# Changes to an antibody Fv against a bacterial stress-response A/B barrel domain-containing protein

Target sequence: MIKMIITLNRRKGMTHEEFTDYQRNVHRPLLMSIPEAKQYIRRFVVSYPVPAPRYPEPAYDSVVEAWFDSMADLEALFFSENFLKIVDPDHENFIDLSTFGRIICEEDVVIDGE

Starting Fv, numbered sequentially along each chain: VH: QVQLVQSGAEVKKPGASVKVSCKASGYKFKYFYINWMRQAPGQGLEWMGWIDFDDGETTYADKFQGRVTFTLDTSISTAYMELSRLRSDDTAVYYCARMPRSLIINAGLDIWGQGTLVTVSS VL: DVVMTQSPLSLPVTLGQPASISCRSSQSLLDKYGNDALHWYLQKPGQSPQLLIYEVSIRKSGVPDRFSGSGSGTDFTLKISRVEAEDVGVYYCMQNLNGLITFGQGTKLEIK

Predicted structure:
Amino acid sequence: MIKMIITLNRRKGMTHEEFTDYQRNVHRPLLMSIPEAKQYIRRFVVSYPVPAPRYPEPAYDSVVEAWFDSMADLEALFFSENFLKIVDPDHENFIDLSTFGRIICEEDVVIDGE
Amino acid sequence: QVQLVQSGAEVKKPGASVKVSCKASGYKFKYFYINWMRQAPGQGLEWMGWIDFDDGETTYADKFQGRVTFTLDTSISTAYMELSRLRSDDTAVYYCARMPRSLIINAGLDIWGQGTLVTVSS
Amino acid sequence: DVVMTQSPLSLPVTLGQPASISCRSSQSLLDKYGNDALHWYLQKPGQSPQLLIYEVSIRKSGVPDRFSGSGSGTDFTLKISRVEAEDVGVYYCMQNLNGLITFGQGTKLEIK
Repeated sequence: MIKMIITLNRRKGMTHEEFTDYQRNVHRPLLMSIPEAKQYIRRFVVSYPVPAPRYPEPAYDSVVEAWFDSMADLEALFFSENFLKIVDPDHENFIDLSTFGRIICEEDVVIDGE
Repeated sequence: QVQLVQSGAEVKKPGASVKVSCKASGYKFKYFYINWMRQAPGQGLEWMGWIDFDDGETTYADKFQGRVTFTLDTSISTAYMELSRLRSDDTAVYYCARMPRSLIINAGLDIWGQGTLVTVSS
Repeated sequence: DVVMTQSPLSLPVTLGQPASISCRSSQSLLDKYGNDALHWYLQKPGQSPQLLIYEVSIRKSGVPDRFSGSGSGTDFTLKISRVEAEDVGVYYCMQNLNGLITFGQGTKLEIK
């Protein structure tokens, strides 16, 4: 099981609310519209910062976590014709790509909640 | 299953041209750059340029500008490299390789063809 | 005109021992998206090159975890934690910053 963590900041000229509305209502449906997304993604979570007055301002507008059975499945999604045609170009519409972060990791589950 | 299959070995005389094909199997090339490299016997890899399979735009390495031409036949998912005015030092294995056209992941040259030996001799 | 310089050019290694290959670029490989445009390839004897590691440190699917990449900016390293017989071949670093590609000279790894 491989996990990709993606950190995102909004494109210049967007508010945080405009960014979250775009990701939720435009970009996420584009990703879910391609068959490779359901075929290869095991779990997909988007986290949005909440106000926390005693904490510094969030470094990101959102954090995406995506789980795959293997690196082969991750690559099968991201290098598919449908992803490259439909999903990948849309990133320029709402993301400041110069701040785009990616982490490929393995999880060490310390407490398994049910 | 993704493969790049190249045309067979060629023997040419100096001054001739050669055209090498690179055919995608298992997907279409659209949304990839097709890159061409060569490797002379016992030498390292040398980049010749690329073609954008989406719109046919080309970039040629300076060394090959004016002698190399990249073309496409999208109906059969095939890219071509033509090298003209061949010299004996053009004897090499010629490779095609794909590079995904991605904004978020730079995979480099992720899949390579098997290579095509071109021998230029008098 | 980005020049890629590998060291060493010849690397004899004892089976089961670690190996390390250095790659240095003439300019920063950091692209406008914040990624280092540096990749590693292995060309086994009689074969075409194969991608081992992309974007400095990401192992291509099917590549054993004994291969690792590191570095940033102009200095990059490929490491093999325990060399096996199947690791013999020529290793190339490659940059594709700004859509232009250059390769290092190659490092020939062989078992001594």

Every structure and binding effect described here was predicted by computation, not measured.

## Heavy-chain P100->A

Heavy-chain P100, in CDR-H3, rested against target F79. The predicted effect of P100->A was unfavorable for binding, so the starting design remained the template, the design on which the next change was made.

Alanine still reached F79, but heavy-chain Y31 lost its contact with target L84, and light-chain N35 lost its hydrogen bond to target R102. Proline restricts the backbone, so it may have held CDR-H3 in a shape that supported the neighboring loops.

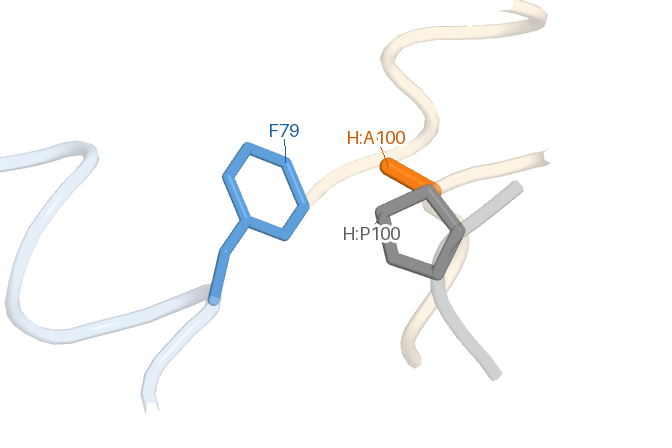
Heavy-chain P100->A beside target F79, with the old side chain in gray, the new one in orange and the target residue in blue. Dashes in these pictures mark polar contacts in a single prediction; the text counts only contacts that most of the models share.

## Heavy-chain D110->T

Heavy-chain D110, near the end of CDR-H3, only grazed target F79. The D110->T variant was predicted to bind about as strongly as the template, and the change was not kept.

Threonine made no consistent contact with the target. The position probably lay too far toward the edge for its charge to matter much.

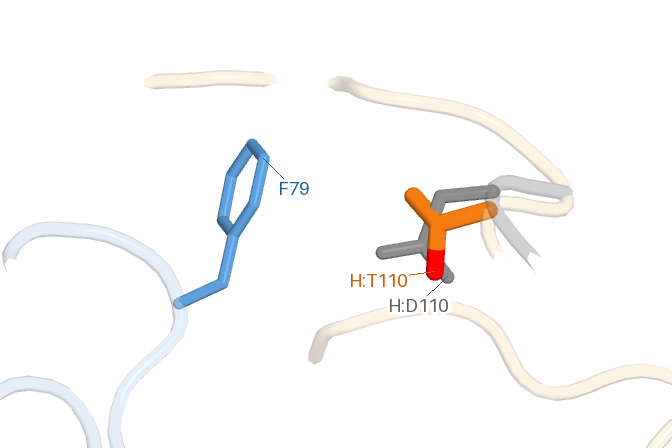
Heavy-chain D110->T, shown with target F79.

## Light-chain Y33->L and S61->F

Light-chain Y33, in CDR-L1, lay against target L97. Light-chain S61, in CDR-L2, touched target M71 and A72 and hydrogen-bonded to E75 through both backbone and side chain. Together, Y33->L and S61->F were expected to weaken binding, and both were dropped.

Leucine contacted target L97 and F100, while phenylalanine kept only A72. The bond from light-chain N35 to target R102 also disappeared. Losing both bonds to E75 was a plausible cause, although the pairing prevented assigning the result to either change.

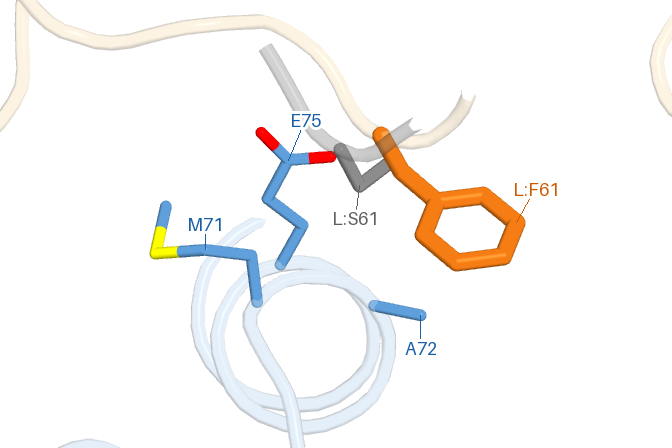
Light-chain S61->F with target M71, A72 and E75.

## Heavy-chain I104->E

Heavy-chain I104, in CDR-H3, sat among target F78, F83, H91 and F100, its backbone hydrogen-bonded to R102. The computed effect of I104->E was strongly unfavorable for binding, and the template stood.

The variant could not be placed reliably on the target, so its contacts were unknown. Most likely, a carboxylate was too costly to strip of water and bury among aromatic rings.

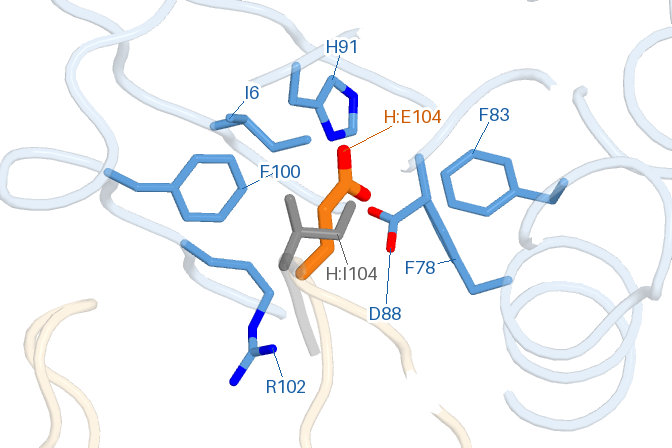
Heavy-chain I104->E with target I6, F78, F83, D88, H91, F100 and R102.

## Light-chain K60->A

Light-chain K60, in CDR-L2, lay along target E75 and formed a salt bridge with it. The K60->A variant was predicted to bind less strongly than the template, so lysine stayed.

Alanine scarcely reached E75. With no other contacts changing, the missing charge pair was the simplest explanation.

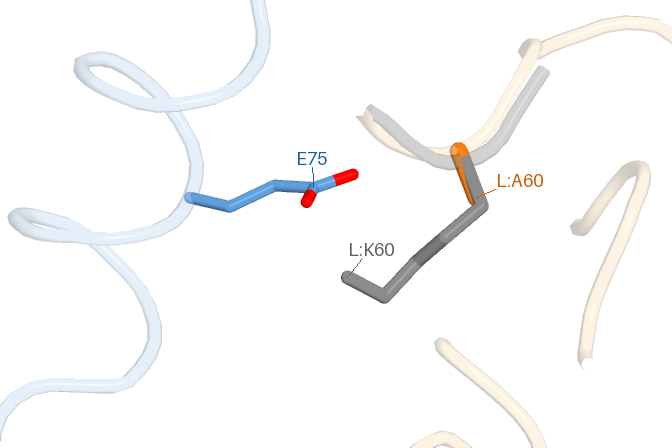
Light-chain K60->A next to target E75.

## Heavy-chain K30->S and light-chain G34->N

Heavy-chain K30, in CDR-H1, brushed target E81, and light-chain G34, in CDR-L1, brushed target S98. Combining K30->S with G34->N was expected to improve binding, and both changes entered the template.

Serine settled against E81, while asparagine lightly touched target L97, S98 and F100. A closer fit at either edge of the interface could have helped, but neither change was tested alone.

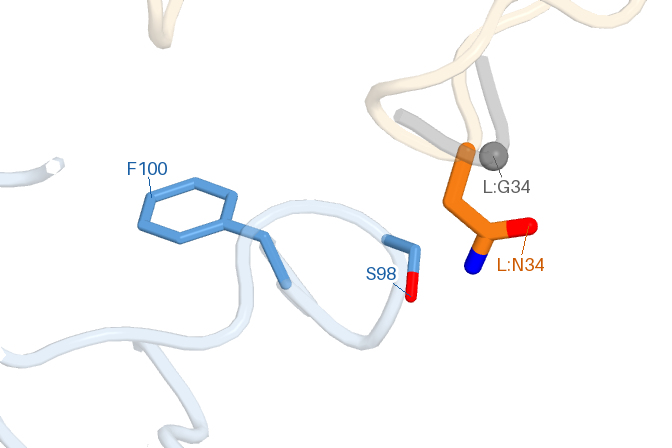
Light-chain G34->N near target S98 and F100.

## Heavy-chain K28->Y and light-chain Y33->L

Heavy-chain K28, in CDR-H1, made marginal contact with target E81, and light-chain Y33 leaned on target L97. The predicted effect of K28->Y with Y33->L was roughly neutral for binding, and neither was carried forward.

The new tyrosine still only skimmed E81, and the leucine skimmed target L97 and F100. Light-chain N34 gained a hydrogen bond to the backbone of target S98. That bond may have offset the looser packing, or both changes may have mattered little.

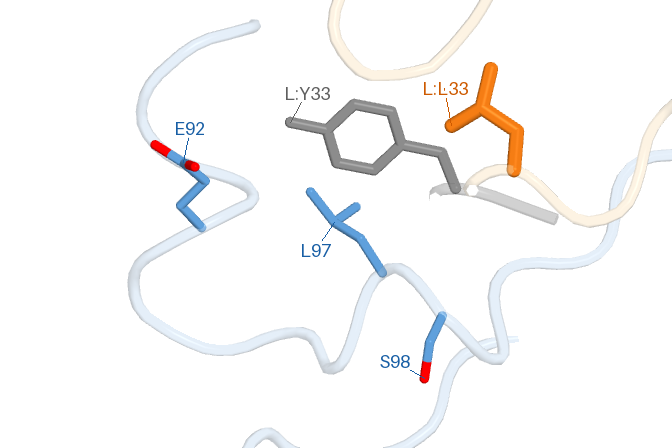
Light-chain Y33->L with target E92, L97 and S98.

## Heavy-chain L103->W

Heavy-chain L103, in CDR-H3, contacted target D88, E92 and L97 and made a backbone hydrogen bond to D88. As modelled, the L103->W variant bound less strongly than the template and was set aside.

Tryptophan kept the D88 and L97 interactions but lost E92, while heavy-chain I105 gained contact with target M4. This exchange did not clearly explain the result. Perhaps a large, rigid ring fitted this partly acidic surface less comfortably than leucine.

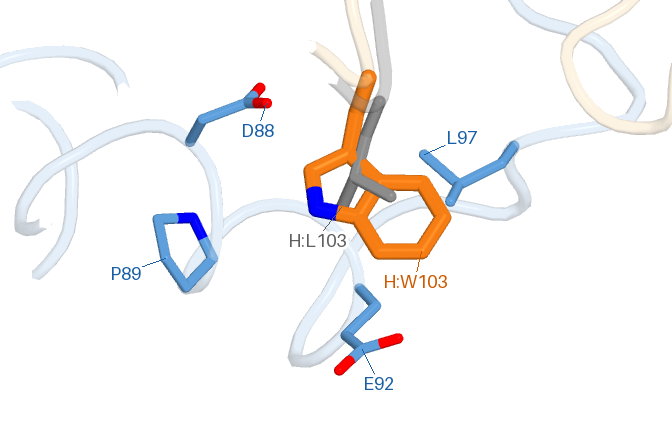
Heavy-chain L103->W with target D88, P89, E92 and L97.

## Light-chain I58->Q

Light-chain I58, in CDR-L2, packed against the target's I104, a strand residue. I58->Q was expected to weaken binding greatly, so isoleucine was retained.

Glutamine touched both I104 and M71 of the target, while heavy-chain I105 lost contact with target R102. Reaching another residue did not mean a better fit: a polar amide between hydrophobic side chains probably gave up water without finding a hydrogen-bond partner.

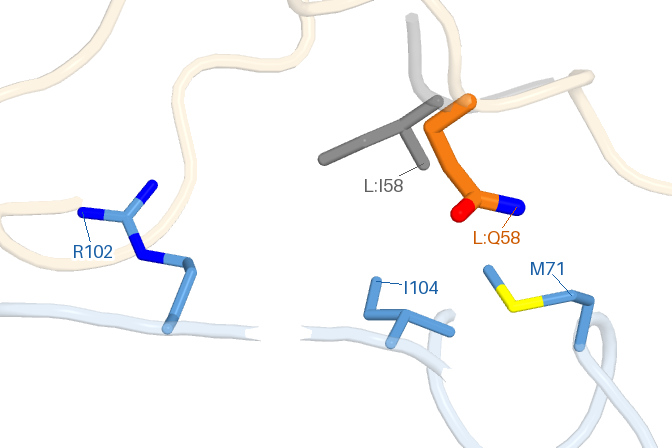
Light-chain I58->Q with target M71, R102 and I104.

## Heavy-chain I104->L

Heavy-chain I104 still occupied the pocket lined by target F78, F83, H91 and F100, with its backbone bonded to R102. The predicted effect of I104->L was favorable for binding, and this variant became the template.

Leucine kept those interactions, reached target I6 and added a backbone hydrogen bond to D88. Heavy-chain L103 and light-chain Y33 gained backbone bonds to target R102, although L103 moved off target E92 and L97. Heavy-chain I105 exchanged its contact with target R102 for M4.

Leucine is about as hydrophobic as isoleucine but branches farther from the backbone. That shape may have filled the pocket better and let the loop align for extra hydrogen bonds.

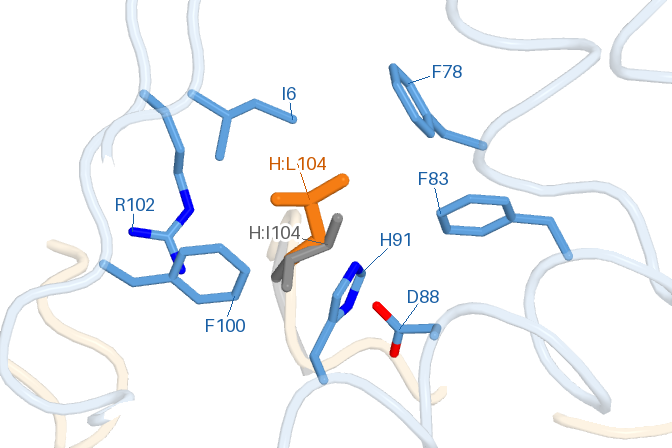
Heavy-chain I104->L among target I6, F78, F83, D88, H91, F100 and R102.

## Heavy-chain K28->T

Heavy-chain K28 remained just within reach of target E81. The K28->T variant was computed to bind about as strongly as the template and was not adopted.

Threonine hydrogen-bonded to E81, but heavy-chain Y31 lost its contact with the same residue. The two may have cancelled, and an exposed hydrogen bond often adds little because water competes for it.

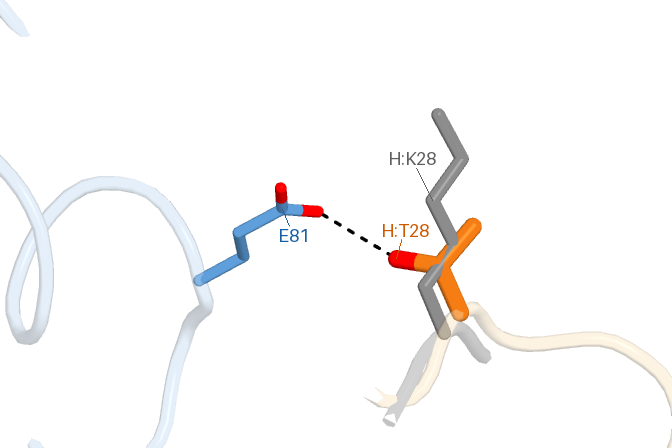
Heavy-chain K28->T beside target E81.

## Heavy-chain L103->W and I105->L

Heavy-chain L103 now rested on target D88, with backbone bonds to D88 and R102. Nearby in CDR-H3, heavy-chain I105 contacted target M4, F78 and F79. L103->W with I105->L was expected to weaken binding sharply, leaving the template unchanged.

Tryptophan reached target L97 but lost the backbone bond to R102. The new leucine added contact with R102, and light-chain E55 gained a salt bridge to it. However, light-chain Y33 lost its own backbone bond to R102, and light-chain N34 came away from target S98 and T99.

Disrupting this network probably outweighed the gains. Tryptophan had been unfavorable alone on an earlier template, but the share due to I105->L was unknown.

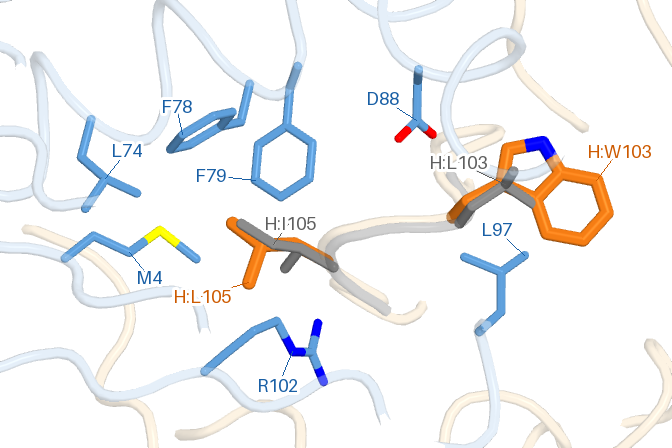
Heavy-chain L103->W and I105->L with target M4, L74, F78, F79, D88, L97 and R102.

## Heavy-chain L103->H and light-chain Y33->L

Heavy-chain L103 and light-chain Y33 both made backbone bonds to target R102; the first also engaged target D88, and the second target L97. The computed effect of L103->H with Y33->L was unfavorable for binding, and neither was kept.

Histidine added a hydrogen bond to the backbone of target D88 and touched E92 and L97, but lost the R102 bond. Leucine preserved the tyrosine's interactions, while light-chain N34 lost contact with target T99. Since Y33->L had appeared in a neutral pair, histidine was the likelier cause, though this was not isolated.

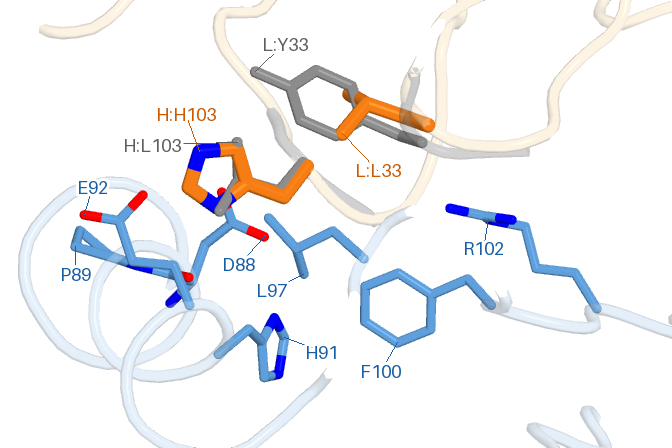
Heavy-chain L103->H and light-chain Y33->L with target D88, P89, H91, E92, L97, F100 and R102.

## Light-chain S61->W

Light-chain S61 nestled against target M71 and A72 while hydrogen-bonding to E75. The S61->W variant was predicted to bind far less strongly than the template, so serine stayed.

Tryptophan lost all of those interactions and contacted target E106 as the Fv shifted. Heavy-chain Y31 moved from target E81, L84 and K85 to F79 and S80, and heavy-chain D54 approached the like charge of target E81. As the earlier pair containing S61->F also suggested, this site seemed to have little room for an aromatic ring.

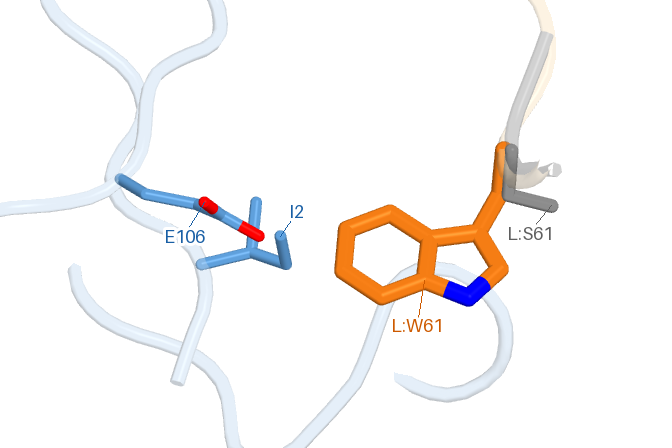
Light-chain S61->W with target I2 and E106, the old binder superimposed on the new pose.

## Heavy-chain Y31->A

Heavy-chain Y31, in CDR-H1, lay across the helical target residues E81, L84 and K85. Y31->A was expected to improve binding, and it joined the template.

Alanine still touched L84 and K85, and neighboring heavy-chain S30 gained a hydrogen bond to K85. Removing the ring may have given the serine access to that lysine while preserving the useful packing.

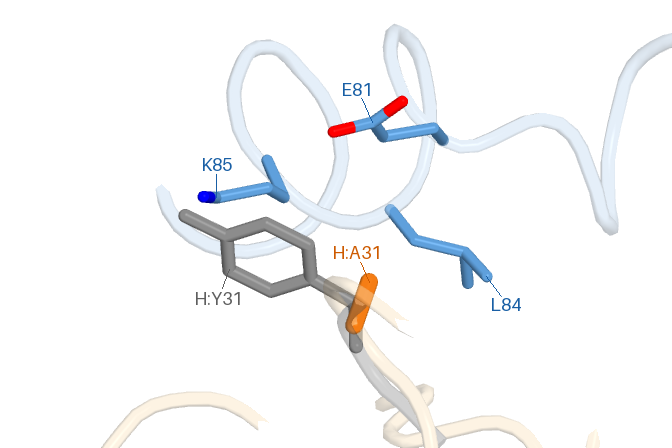
Heavy-chain Y31->A with target E81, L84 and K85.

## Light-chain N35->R

Light-chain N35, in CDR-L1, lay against target R102 and hydrogen-bonded to it. The predicted effect of N35->R was about neutral for binding, and the template kept asparagine.

Arginine still contacted R102 but replaced the hydrogen bond with two positive charges close together. Heavy-chain L103 also lost its backbone bond to R102. The contacts did not explain why this was tolerated.

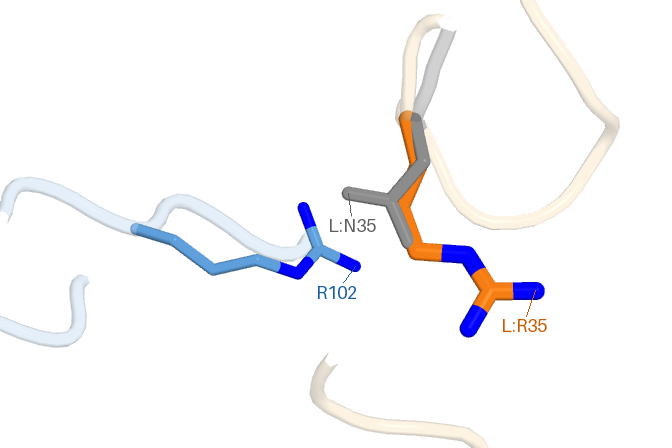
Light-chain N35->R beside target R102.

## The final design: heavy-chain K30->S, Y31->A and I104->L with light-chain G34->N

The best design carried these four changes. It was predicted to bind far better than the starting Fv, and its interface was modelled with confidence.

Final sequence: VH: QVQLVQSGAEVKKPGASVKVSCKASGYKFSAFYINWMRQAPGQGLEWMGWIDFDDGETTYADKFQGRVTFTLDTSISTAYMELSRLRSDDTAVYYCARMPRSLLINAGLDIWGQGTLVTVSS VL: DVVMTQSPLSLPVTLGQPASISCRSSQSLLDKYNNDALHWYLQKPGQSPQLLIYEVSIRKSGVPDRFSGSGSGTDFTLKISRVEAEDVGVYYCMQNLNGLITFGQGTKLEIK

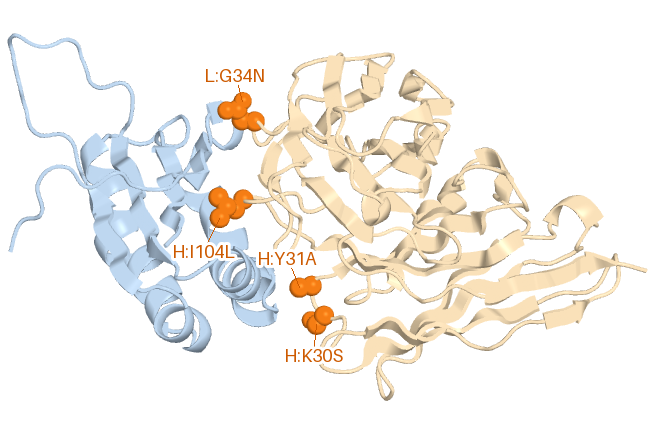
The whole final complex, with the target in pale blue, the binder in pale orange and the side chains that differ from the start as orange spheres.

## What the predictions favored against this target

At the center, the predictions favored aliphatic CDR-H3 side chains against the target's aromatic patch. Heavy-chain 104 did best as leucine, among target I6, F78, F83 and F100, with heavy-chain I105 alongside on target M4, F78 and F79. Proline was preferred to alanine at heavy-chain 100, and leucine to tryptophan at 103. The backbones of heavy-chain 103 and 104 tied the loop to target D88 and R102.

On the light chain, the predictions favored a hydrophobic residue at 58 against target I104, a positive charge at 60 for target E75, and a small hydrogen-bonding residue at 61 for the same glutamate. At the edges, alanine suited heavy-chain 31, and heavy-chain S30 and light-chain N34 were favored as a pair. The changes tried at heavy-chain 28 and 110 and light-chain 35 made little predicted difference.

The predictions argued most strongly against a negative charge at heavy-chain 104, a polar side chain at light-chain 58, a bulky ring at light-chain 61, and heavy-chain W103 combined with L105.